Antibody variants against the sulfur carrier protein ThiS

The target, bacterial ThiS: MLVHLNRQPVDCPTASTLQELLNSLGLSDRKGIAVARNDLVVPRPRWPQTPLQENDSITLIQATQGG

The starting antibody Fv, with heavy (HC) and light (LC) chains each numbered sequentially: VH: EVQLVESGGGLVQPGGSLRLSCAASGFTFSRSYMNWVRQAPGKGLEWVGEILNKNDRYTTHYAESVKGRFTISRDDSKNSLYLQMNSLKTEDTAVYYCARLPQVTVTGGKIYNLDSPWGQGTTVTVSS VL: DIVMTQTPLSLSVTPGQPASISCKSSQSLDAGDVLSLLNWVLQKPGQSPQRLIYEASNRDSGVPDRFSGSGSGTDFTLKISRVEAEDVGVYYCMQNGVGATFGQGTKLEIK

Predicted complex (target, then binder):
């Protein structure tokens, strides 16, 4: 399955959820991040239940404080 | 301009069925996760369930107290949310609210917390 | 399920005095330390609920600055610096990370 992480293609043959993708990329424990799927932020508690689909757009957002 | 309007409440006997509707306007309904929340007379707010958007395959989740009896559905072409209630019990007596509970989006690399509107509620009374 | 516990369940406050409401969750509500999943909702007498505070500490549009939220992890507080008559109602904390759950509510009355 192919998804896009910050517009970069990522092949995820064994990941079927957002949690599994982030685990495989070493991002599950990173602090100060938010993760969006197709422009909607997925809260961390929902990552295990969020299925991936072909060509999903995943956005990793670093918390730069302030707005 | 943002509005949620519930309808379909009424008096029903235990074991009966009722269908609630919620008409939405003034926001992008089709991208929103939508919720039903109820309040029994003199009691607090109780989450009933949610339905996600098309991108999340309209997945539904329910409170344990209503699983197997209640079904949430939506029609994005009509900006409408529905609650089908079956096998009603007297403890289901409540005001039922349609709501968009807090939800966060990303636009242009920035995070935005969306408005969280509630409807006026529709009353369901389950009584013999 | 995430259990939300509010204290106190009832407050009677003289106008102009402060009020403080505590909310505890059974699990951390920090979503990667960027977003808090904790919200405060007010239901005024005879009205539908309305959001007051999102992400633990951000006031919703039109909410007076006498309202402030704080906390992280499992412990959260809503403070009203000077209670006014229009502040009467029931205050709920609510999490929105795994489904949604509400606290029991805190009824605020004017003494």

All structures and binding outcomes here are computational estimates, and none has been measured.

What does HC R57N, in CDR-H2, do to the starting design? Predicted affinity increases, and this variant becomes the running best. HC Arg57 rests against target Gln53, which the shorter asparagine only grazes. Elsewhere, LC Asp33 leaves target Lys31 and Gly32 for a salt bridge with target Arg44, LC Val98 meets target Arg46, and HC Thr105 loses a hydrogen bond to the backbone of target Asp39. The benefit may come from this wider rearrangement.

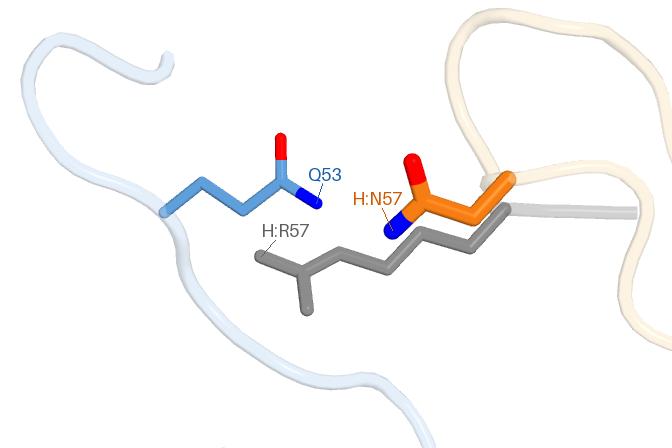
HC R57N beside target Gln53, with the old side chain in gray, the new one in orange and the target in blue. Here and below, any dashes link polar atoms that lie close in one sampled model; the description keeps to bonds found in a majority of the models.

How does HC Q103N, in CDR-H3, fare together with LC V98L, in CDR-L3? The pair is predicted to bind far worse. In the running best, HC Gln103 lies against target Leu40, and LC Val98 against target Pro45 and Arg46. The mutant cannot be placed reliably on the target, so its contacts are unknown, and neither mutation can be singled out. Both are dropped.

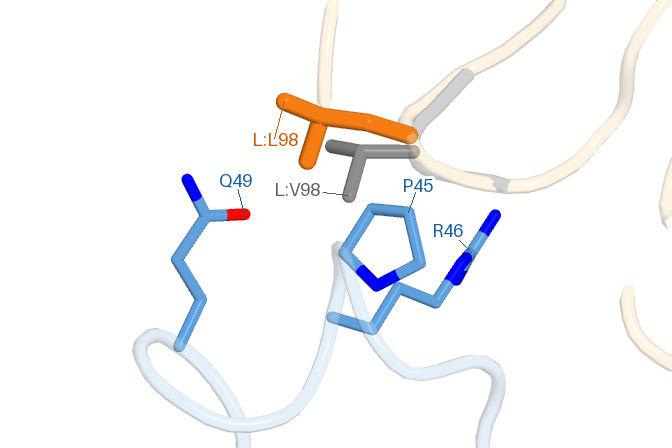
LC V98L with target Pro45, Arg46 and Gln49.

What happens with LC G32L, in CDR-L1? The modelled interface deteriorates, so glycine stays. LC Gly32 shares a main-chain hydrogen bond with target Gly32, and leucine trades it for contact with target Arg44. Glycine's flexibility may be what lets the two backbones meet.

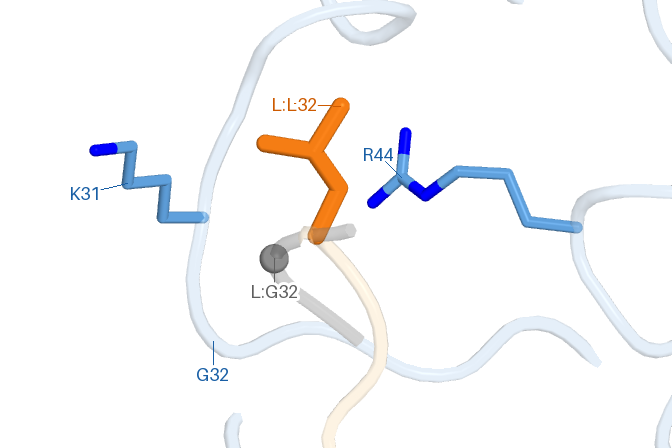
LC G32L with target Lys31, Gly32 and Arg44.

What is the effect of LC L35F, further along that loop? It is predicted to weaken binding and is not kept. Both side chains touch target Val41, but with the larger ring, LC Asp33 gives up its salt bridge to target Arg44 for a hydrogen bond to the backbone of target Gly32, and LC Val98 leaves target Arg46. This partial reversal of the first round's rearrangement may explain the decline.

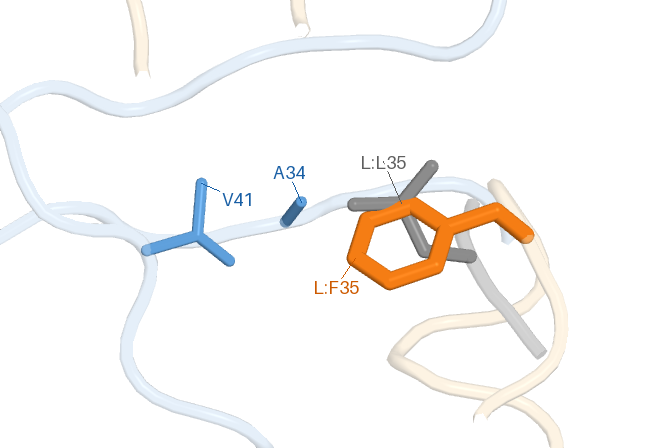
LC L35F near target Ala34 and Val41.

What follows from LC G97A, in CDR-L3? The mutation is predicted to be strongly deleterious, and the running best stands. The backbone of LC Gly97 hydrogen-bonds to target Arg46, on a helix. With alanine there is no dependable model of the complex. The loop may need a conformation or a close approach that glycine allows.

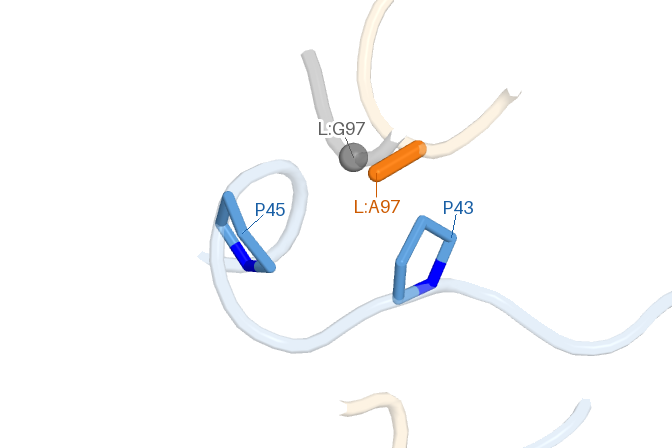
LC G97A near target Pro43 and Pro45.

What comes of combining HC K54Q, in CDR-H2, with HC V106K, in CDR-H3? The modelled interface improves, and both enter the running best. HC Lys54 has no consistent partner, while glutamine brushes target Gln53. HC Val106 sits on the strand residues Ala36 and Ile61 of the target and pairs its backbone with that of target Asp39. Lysine keeps all of this, reaches target Thr59 and adds a salt bridge to target Asp39. That charge pairing could help, but this round does not separate the two mutations.

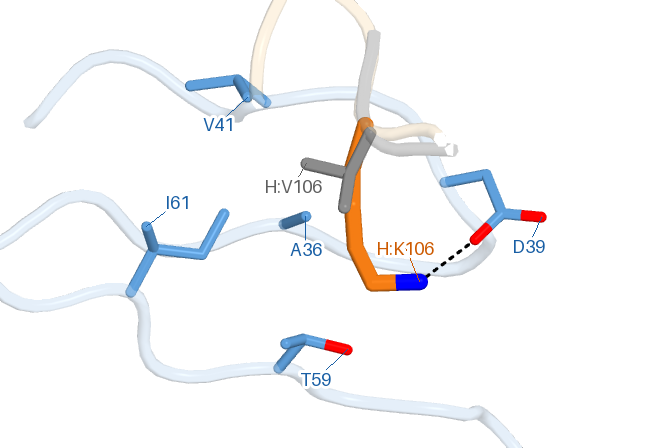
HC V106K with target Ala36, Asp39, Val41, Thr59 and Ile61.

How does the design respond to HC V104Y, in CDR-H3? It is predicted to bind better, and the tyrosine is carried forward. Old and new residues both lean on target Val41 and share a main-chain hydrogen bond with it. The ring may cover this hydrophobic spot more fully, though the unchanged contacts do not explain the gain.

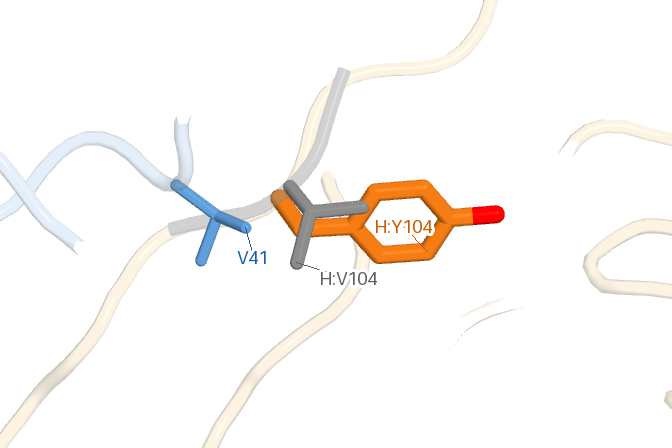
HC V104Y beside target Val41.

What if HC Y104V is paired with HC Y112S in the same loop? Predicted affinity decreases, so both tyrosines stay. HC Val104 retains the contacts with target Val41, and HC position 112 has no lasting contact as either residue, but HC Ile111 loses touch with target Val41. Undoing the previous round's gain could account for the drop, leaving the serine's effect unclear.

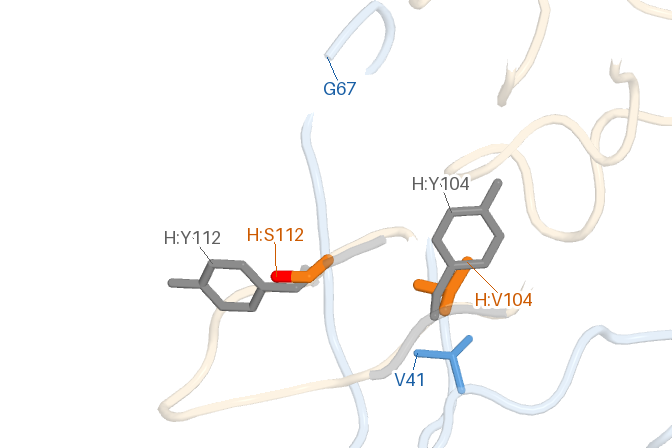
HC Y104V and HC Y112S with target Val41 and Gly67.

Where do HC Y33Q, in CDR-H1, and LC G97F lead? The modelled interface deteriorates sharply, and neither is kept. In the running best, HC Tyr33 lies against target Leu40 and Arg46, and LC Gly97 bonds to that same arginine. The mutant yields no trustworthy binding geometry. Losing the tyrosine ring may hurt, but given the alanine result, replacing the glycine could be enough.

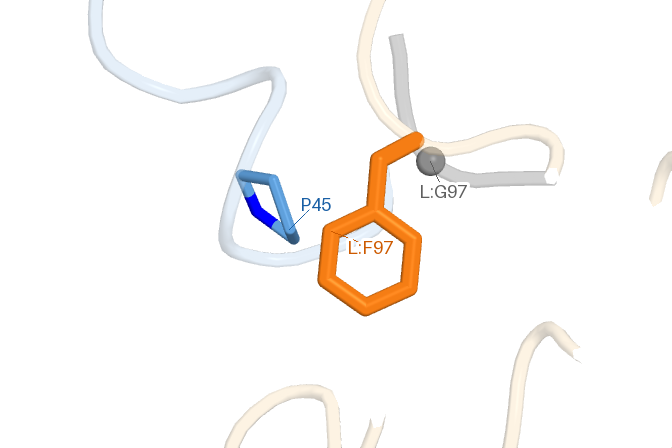
LC G97F near target Pro45.

What does LC G97Y do on its own? It is predicted to weaken binding greatly and is set aside. Tyrosine preserves the backbone hydrogen bond to target Arg46 and adds contact with target Pro45, so the contacts do not account for the loss. Since small and large replacements both fare badly, the loop probably depends on glycine's backbone freedom.

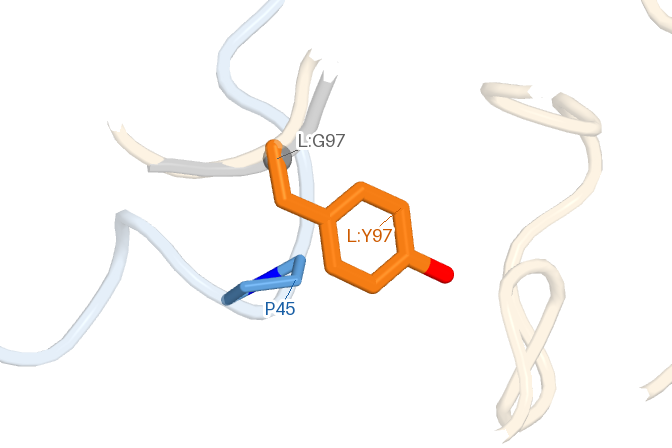
LC G97Y beside target Pro45.

How do HC G109T, in CDR-H3, and LC L37I, in CDR-L1, compare with the running best? Together they are predicted to be neutral, and they are not adopted. HC position 109 only skims target Ile61 either way. LC Leu37 rests on target Pro43 and Pro45, which isoleucine hardly reaches, while HC Lys106 gains a hydrogen bond to target Thr59. A small loss and a small gain may cancel.

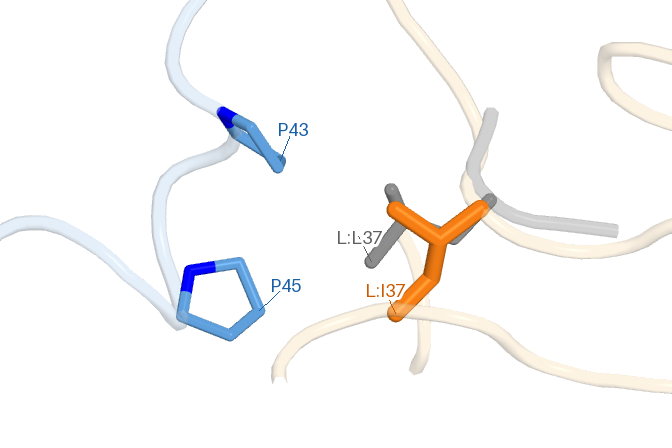
LC L37I with target Pro43 and Pro45.

What is the result of HC Y104L with LC G32D? This variant is predicted to bind worse and is dropped. Leucine holds target Val41 through the same kinds of contact as tyrosine. Aspartate loses the main-chain bond to target Gly32 without finding a stable partner, and nearby LC Val34 no longer nestles against target Ile33. The lost bond echoes LC G32L, although the missing tyrosine may also contribute.

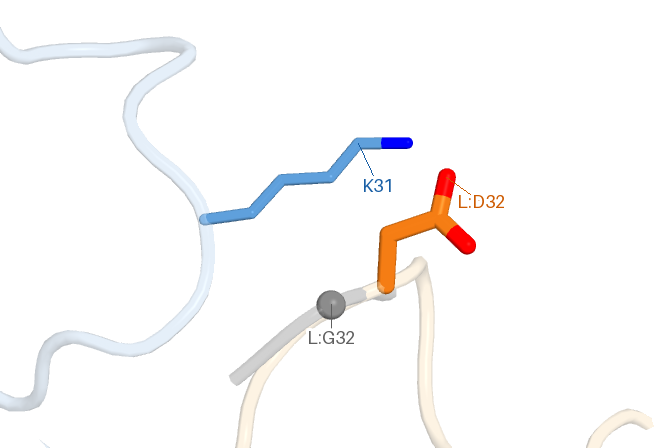
LC G32D near target Lys31.

What about LC L35I? Predicted affinity is essentially unchanged, and leucine remains. In the current running best, LC Leu35 makes only glancing contact with target Val41, as does isoleucine. Such a loose fit probably accommodates either aliphatic shape.

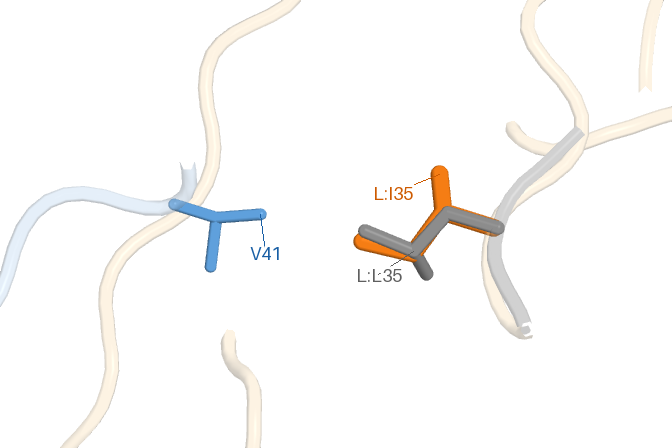
LC L35I beside target Val41.

What happens when HC N55D, in CDR-H2, accompanies HC K106V? The combination is predicted to strengthen binding and becomes the running best. HC Asn55 has a backbone hydrogen bond to target Arg37. Aspartate keeps it, adds another to target Gln53 and also hydrogen-bonds to target Asn38. The restored HC Val106 gives up target Thr59 and the salt bridge to target Asp39, but retains the main-chain bond and the contacts with target Ala36 and Ile61. Elsewhere, HC Asn57 loses a hydrogen bond to target Gln53, and HC Ile111 leaves target Val41. The aspartate's new bonds may outweigh these losses, or the lysine may have contributed little; neither mutation is tested alone.

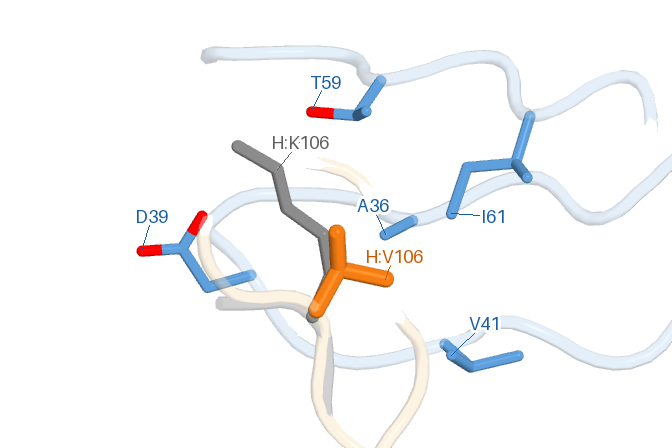
HC K106V with target Ala36, Asp39, Val41, Thr59 and Ile61.

How does HC I111F, in CDR-H3, perform with LC G32W? The pair is predicted to be deleterious and is not kept. HC Ile111 touches target Ile61, whereas phenylalanine touches target Ala34. Tryptophan exchanges the glycine's bond to target Gly32 for one to the backbone of target Ile33, and spreads over target Pro43, Arg44 and Pro45. Meanwhile, LC Asp33 loses its salt bridge to target Arg44, and LC Val34 its main-chain bond to target Ile33. The bulky ring seems to displace its neighbours' interactions, though either mutation could cause the decline.

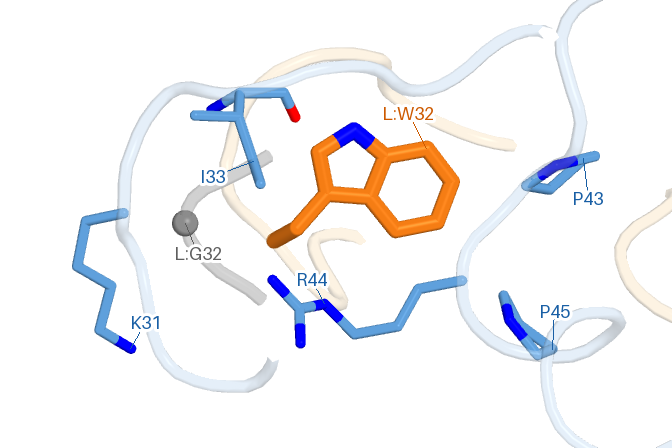
LC G32W with target Lys31, Ile33, Pro43, Arg44 and Pro45.

The best design overall carries HC K54Q, N55D, R57N and V104Y, and is predicted to bind far better than the start. Its sequence: VH: EVQLVESGGGLVQPGGSLRLSCAASGFTFSRSYMNWVRQAPGKGLEWVGEILNQDDNYTTHYAESVKGRFTISRDDSKNSLYLQMNSLKTEDTAVYYCARLPQYTVTGGKIYNLDSPWGQGTTVTVSS VL: DIVMTQTPLSLSVTPGQPASISCKSSQSLDAGDVLSLLNWVLQKPGQSPQRLIYEASNRDSGVPDRFSGSGSGTDFTLKISRVEAEDVGVYYCMQNGVGATFGQGTKLEIK

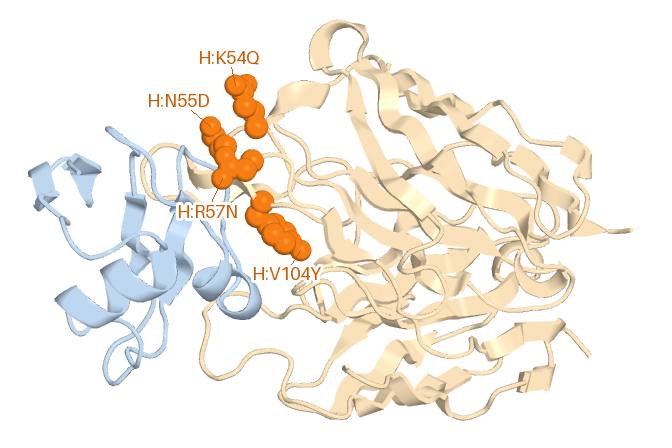
The whole final complex, with the target in pale blue, the antibody in pale orange and the side chains that differ from the start as orange spheres.

Against ThiS, the predictions favor a CDR-H3 that pairs its backbone with target Asp39 and Val41 and covers the nearby hydrophobic surface, with HC Tyr104 on target Val41, HC Val106 on target Ala36 and Ile61, and HC Ile111 on target Ile61. A salt bridge from HC position 106 appears dispensable. In CDR-H2, they favor asparagine over arginine at HC position 57, and the best design sets the acidic HC Asp55 and Asp56 against the target loop bearing Arg37 and Asn38.

At the target's helix, the favored models pair both arginines with acids, target Arg44 with LC Asp33 and target Arg46 with HC Glu50. The aromatic HC Tyr33 also flanks target Arg46, and the aliphatic LC Leu37 and Val98 cover target Pro45. Leucine or isoleucine suits LC position 35 better than phenylalanine. The predictions argue against replacing LC Gly32 and, most strongly, LC Gly97: both meet the target through their backbones, and every variant that gives either a side chain is predicted to bind worse, even when it adds contacts.